# Substitutions in a minibinder against FliN

The target is the flagellar motor switch protein FliN from Verrucomicrobiota.

Target sequence: MSAAVSPQNLDLVLDVPVNLSIELGSCQLPMREVLQLQVGSVVQLDKPADAPVDLLVNGKLIARGEVVVIEDRFGVKITEVIGGTQPA

Starting binder sequence: MSRRERRRLLRLLAKAFRFKVSEDGNWAPLTLRVPLSGIEPAEPKETAKEFIKKYGKPPSAFRYPLSDEISLYIYIFRGGKGERPMVRIEG

None of these binders has been made or assayed, and their structures and binding effects are all predictions.

Variant 1. A28R+V34R alters two residues in strand 2 of the starting binder, the first incumbent. Binder A28 pairs its backbone with target L29 and packs against target V34, while binder V34 pairs with target I22. The predicted affinity is compromised, and the incumbent stays. Both arginines keep the backbone hydrogen bonds, but R28 leans on target M31 instead, and binder R6 loses its bond to target L35. Long, charged side chains may suit these nonpolar surroundings poorly, though neither substitution can be blamed alone.

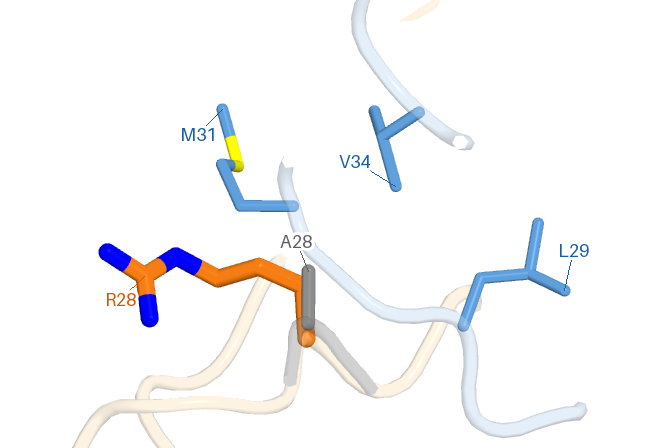
Binder A28R beside target L29, M31 and V34, with the old side chain gray, the new one orange and target residues blue. Dashes in these pictures mark polar contacts in a single prediction; only those that persist from model to model count as bonds in the text.

Variant 2. N26F+E83F replaces two binder loop residues whose backbones hydrogen-bond to target M31 and A49, respectively. Placed in the incumbent, the pair leaves predicted binding about where it was and is not kept. Both bonds persist, and F83 adds contact with target V67, while small contacts elsewhere come and go. The tolerance probably reflects interactions made mainly through the backbone.

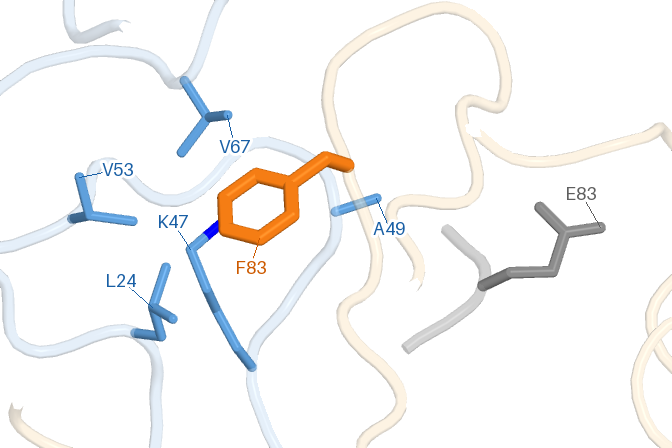
Binder E83F near target K47, A49 and V67, with the old binder laid onto the new pose.

Variant 3. V34F+F62L enlarges binder V34, the backbone partner of target I22, and shrinks F62, which rests on target V67, V69 and F74 from strand 3. The combination has a neutral influence on modelled binding and is set aside. F34 gains packing against target I22 and L24, whereas L62 retains only F74. A hydrophobic gain at one site may offset a loss at the other.

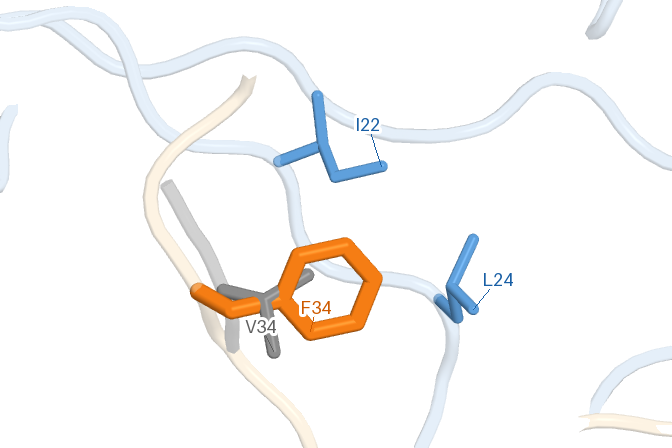
Binder V34F beside target I22 and L24.

Variant 4. P29D replaces a proline in binder strand 2 that only grazes target C27 and Q28. The computed affinity is improved, and this variant becomes the incumbent. D29 hydrogen-bonds to target Q28, although binder R6 and A28 each give up a contact. Proline lacks an amide hydrogen and restricts backbone geometry, so its removal from a pairing strand may matter more than the new bond.

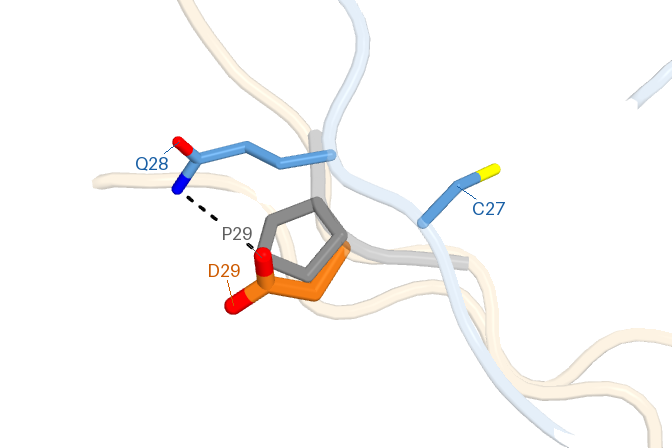
Binder P29D beside target C27 and Q28.

Variant 5. V21A+D29M changes binder V21, which touches target M31 from strand 1, and D29, the hydrogen-bond partner of target Q28. In the incumbent, these substitutions leave expected binding essentially unmoved, and they are not adopted. A21 scarcely reaches target M31, which binder A28 now contacts, and M29 lies against target S26 and Q28. Unless the effects cancel, the aspartate's hydrogen bond appears dispensable.

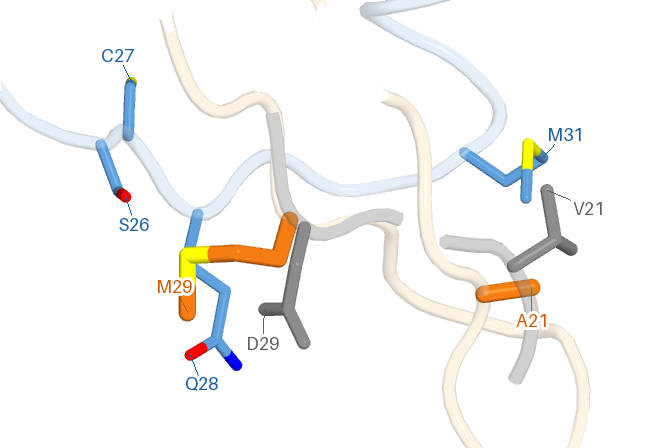
Binder V21A+D29M with target S26, C27, Q28 and M31.

Variant 6. M86F puts an aromatic ring in binder strand 5, where methionine rests against target V42. The substitution is neutral for predicted binding, so M86 stays. F86 touches both V42 and Q44 of the target. Either nonpolar side chain seems to cover the valine adequately, with little to gain from the additional contact.

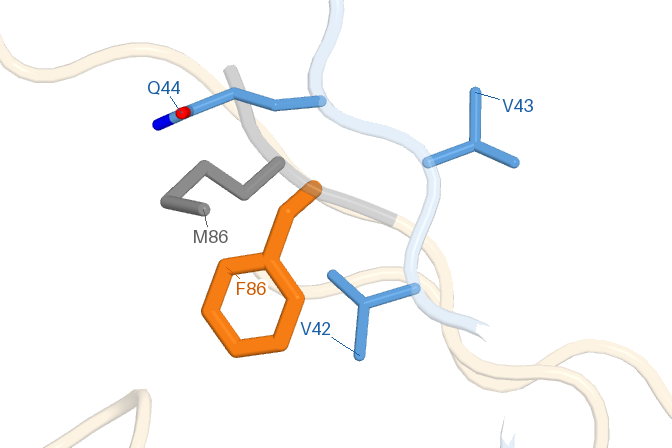
Binder M86F beside target V42, V43 and Q44.

Variant 7. M1T+R88G changes the binder's first residue, which touches target Q38, and a strand 5 arginine lying over target G40 and V42. Predicted affinity improves, and both substitutions pass into the incumbent. T1 has no stable target contact and G88 only brushes target S41 and V42. In binder helix 2, however, T47 now meets target G40 and V42, and E50 also reaches V42. Removing the bulky arginine may let the helix settle against the target, although M1T could contribute.

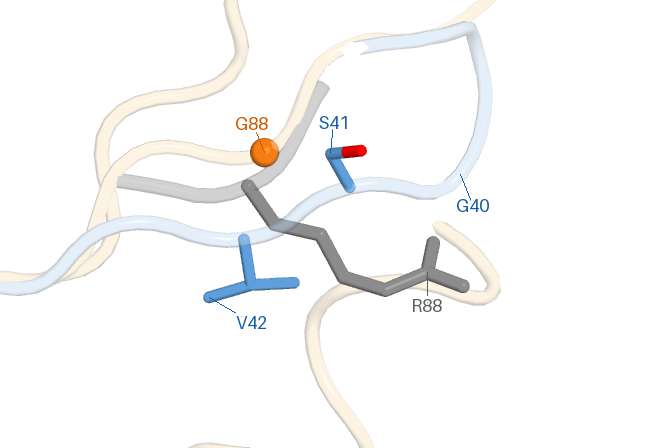
Binder R88G beside target G40, S41 and V42.

Variant 8. S60Y+F77P alters binder S60 in strand 3 and F77 in a loop, which make only marginal contact with target V69 and A49, respectively. Placed in the incumbent, the pair favorably shifts computed binding and is carried forward. Y60 now packs against target V69 and P77 against A49, while binder R84 loses a backbone hydrogen bond to target Q44. The tyrosine plausibly covers nonpolar surface beyond a serine's reach, and the proline may steady the loop, but their shares cannot be separated.

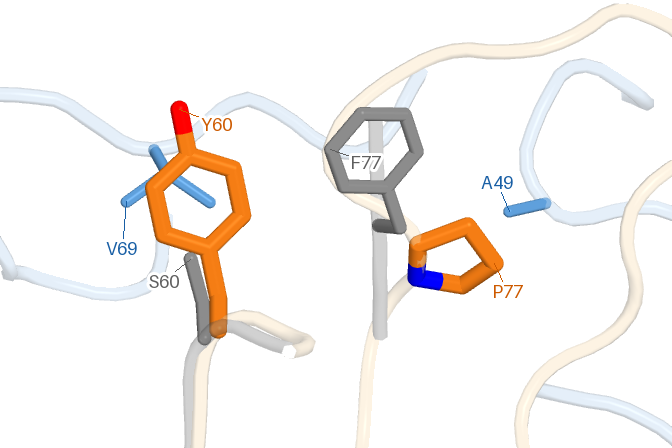
Binder S60Y+F77P with target V69 and A49.

Variant 9. L30N+Y60G changes binder L30, which pairs with target C27 from strand 2, and Y60, which covers target V69. Together they strongly disfavor predicted binding, and the incumbent stands. N30 keeps the pairing and adds a hydrogen bond to the backbone of target C27, while G60 all but loses V69. Likely costs include a polar amide near nonpolar target residues, the missing ring and a flexible glycine within a strand. The added bond evidently does not compensate.

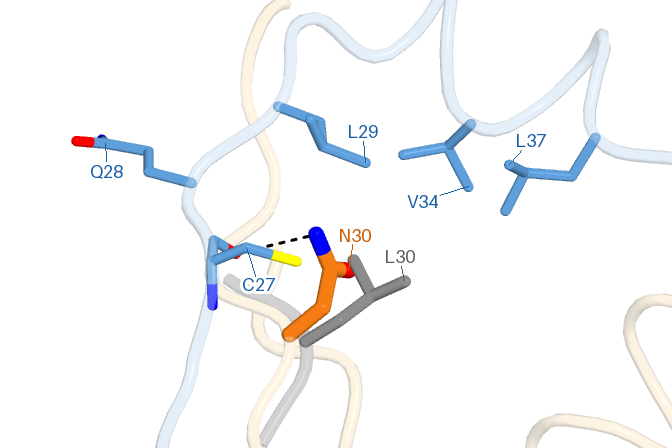
Binder L30N among target C27, Q28, L29, V34 and L37.

Variant 10. S37T+I70K involves two binder loop residues: S37 has no lasting target contact, and I70 only skims target V39. Modelled affinity is essentially unaltered, and neither substitution is retained. T37 remains out of steady contact, while K70 lies against target V39, presumably through its aliphatic stem. Both positions appear peripheral to recognition.

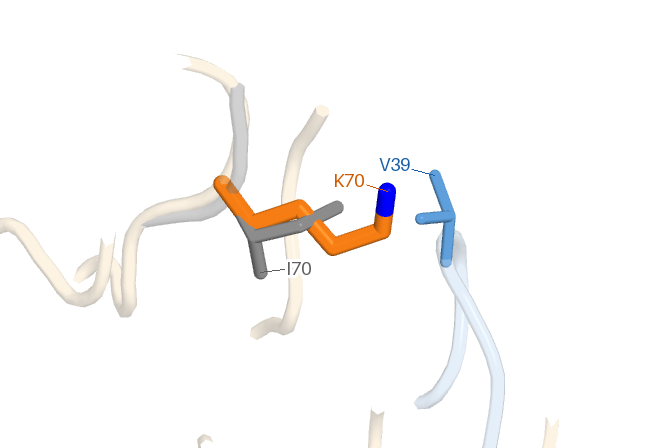
Binder I70K beside target V39.

Variant 11. L30R+L36R replaces two binder leucines. L30 pairs with target C27, while L36, in a loop, bonds to the backbone of target L20 and nestles among L20, I22 and F74. Introduced into the incumbent, the pair shifts predicted binding sharply for the worse and is dropped. The backbone bonds survive, and R30 reaches target V34. R36 loses its packing against target L20 but hydrogen-bonds to the backbone of F74. Burying charge at these hydrophobic sites probably costs more than the new contacts return, though either arginine could dominate.

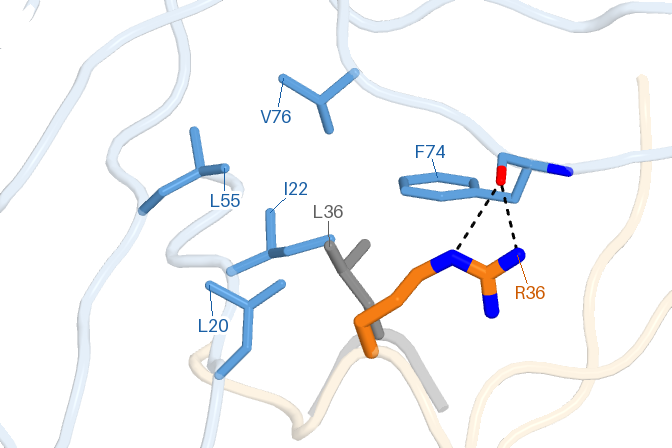
Binder L36R among target L20, I22, L55, F74 and V76.

Variant 12. P85I replaces a binder loop proline that bonds to the backbone of target L45 and touches L45 and A49. The change has a neutral influence on expected binding, so P85 remains. I85 reproduces those contacts. Elsewhere the binder gains packing against target V34 and V67, while its K54 and Y55 lose interactions with target Q44. Either nonpolar residue seems able to fill this site.

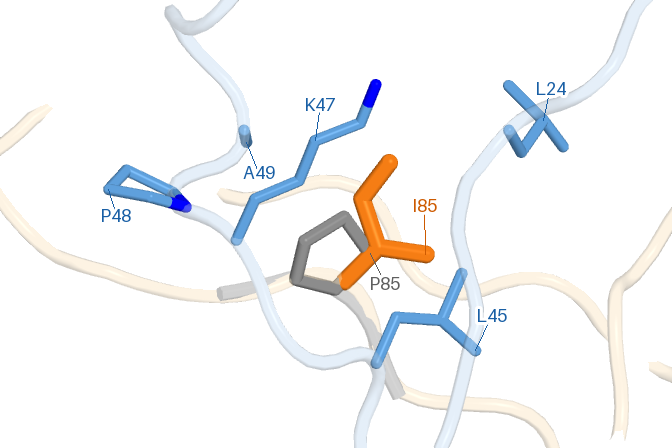
Binder P85I near target L45, K47, P48 and A49.

Variant 13. L30H+L36F places rings at binder L30, the partner of target C27, and L36, which sits against target L20, I22 and F74. Computed affinity is compromised, and the leucines stay. H30 contacts target C27, L29 and V34, while F36 keeps target L20 and F74 but trades I22 for G75 and V76. Binder V21 also loses target M31. The broader contacts do not explain the decline, which may reflect histidine's polarity or a poor fit of either ring.

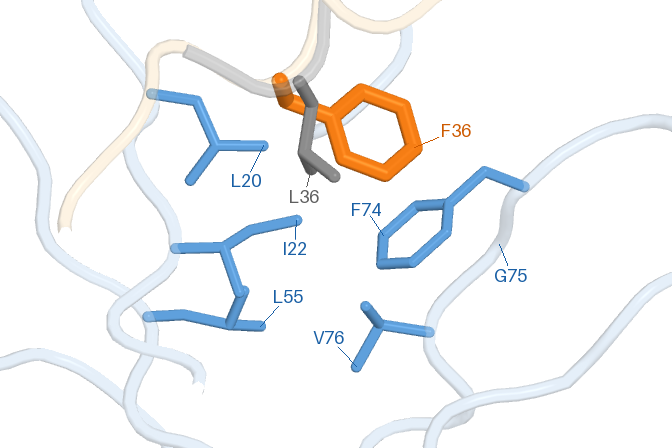
Binder L36F among target L20, I22, F74, G75 and V76.

Variant 14. A28P+R33T changes binder strand 2 at A28, the backbone partner of target L29, and R33, which forms a salt bridge with target E23. In the incumbent, the pair causes a large unfavorable shift in modelled binding and is discarded. P28 loses the backbone hydrogen bonding, as expected for a residue without an amide hydrogen. T33 still touches target E23 but cannot pair with its charge. Interrupted strand pairing and the lost salt bridge are both plausible causes.

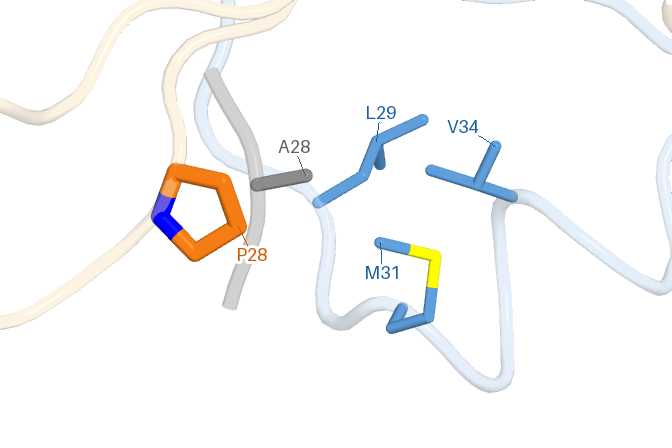
Binder A28P beside target L29, M31 and V34.

Variant 15. N26K+D29Y alters binder N26, which bonds through its backbone to target M31, and D29, which in the incumbent rests against target Q28. The pair neither favors nor disfavors predicted binding appreciably and is not kept. K26 preserves the backbone bond, and Y29 still contacts target Q28. With aspartate, methionine and tyrosine all accommodated at position 29, the benefit of P29D most likely comes from removing proline.

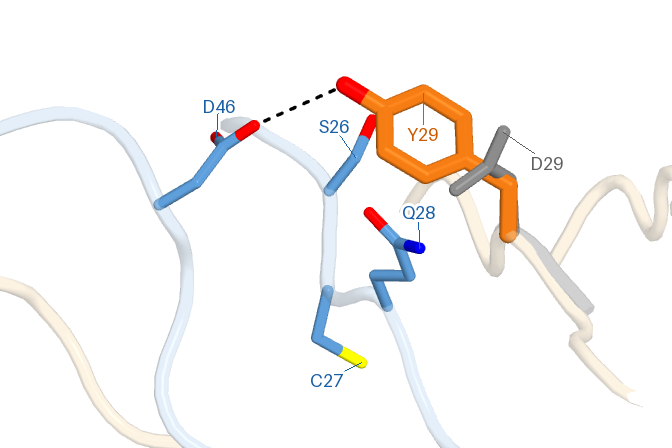
Binder D29Y near target S26, C27, Q28 and D46.

Variant 16. L30I+K54T changes binder L30, paired with target C27, and K54 in helix 2, which both touches and hydrogen-bonds to target Q44. Predicted affinity is about the same, and the incumbent is retained. I30 keeps the pairing and contacts target L29, while T54 hardly reaches Q44. This suggests that position 30 accepts another aliphatic side chain of similar size and that the lysine's bond contributes little.

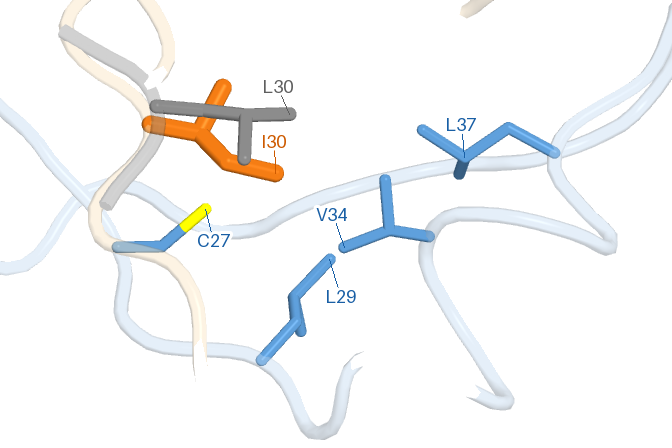
Binder L30I among target C27, L29, V34 and L37.

The best design of the series is variant 8, which carries M1T+P29D+S60Y+F77P+R88G relative to the start. It is predicted to bind far better than the starting binder, and its interface is modelled with confidence.

Final binder sequence: TSRRERRRLLRLLAKAFRFKVSEDGNWADLTLRVPLSGIEPAEPKETAKEFIKKYGKPPYAFRYPLSDEISLYIYIPRGGKGERPMVGIEG

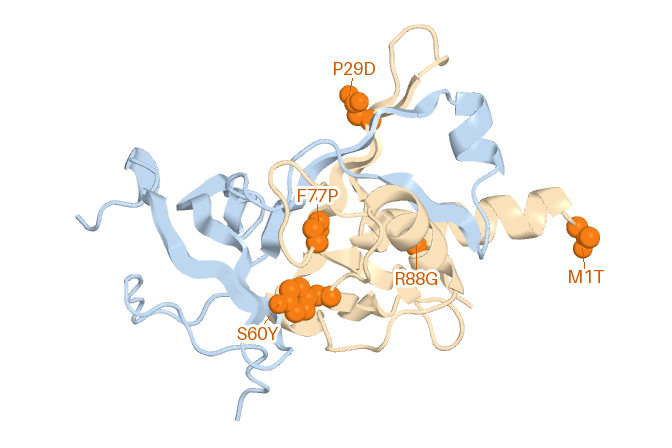
The whole final complex, with the target pale blue, the binder pale orange and side chains that differ from the start as orange spheres.

The predictions favor a binder that pairs its backbone with two stretches of FliN. Binder residues 26, 28, 30, 32, 34 and 36 run along target L20 to M31, while residues 83, 85, 87 and 89 follow target G40 to A49. Along the first stretch, the preferred designs have leucine or isoleucine at 30 and leucine at 36, against target L20, I22 and F74. They also retain a small residue at 28, a nonpolar one at 34 and arginine at 33, opposite target E23. Positions 26 and 29 accept varied side chains.

Around this framework, the predictions favor tyrosine at binder position 60 over target V69, proline at 77 beside target A49, and glycine at 88, which appears to leave room for helix 2. Binder positions 85 and 86 tolerate the nonpolar alternatives tried. Most of these preferences rest on paired substitutions and remain inferences. The features to avoid are proline at 28 or 29 in the pairing strand, polar, charged or ring-bearing replacements at 30 and 36, and arginines together at 28 and 34, even where such changes add contacts.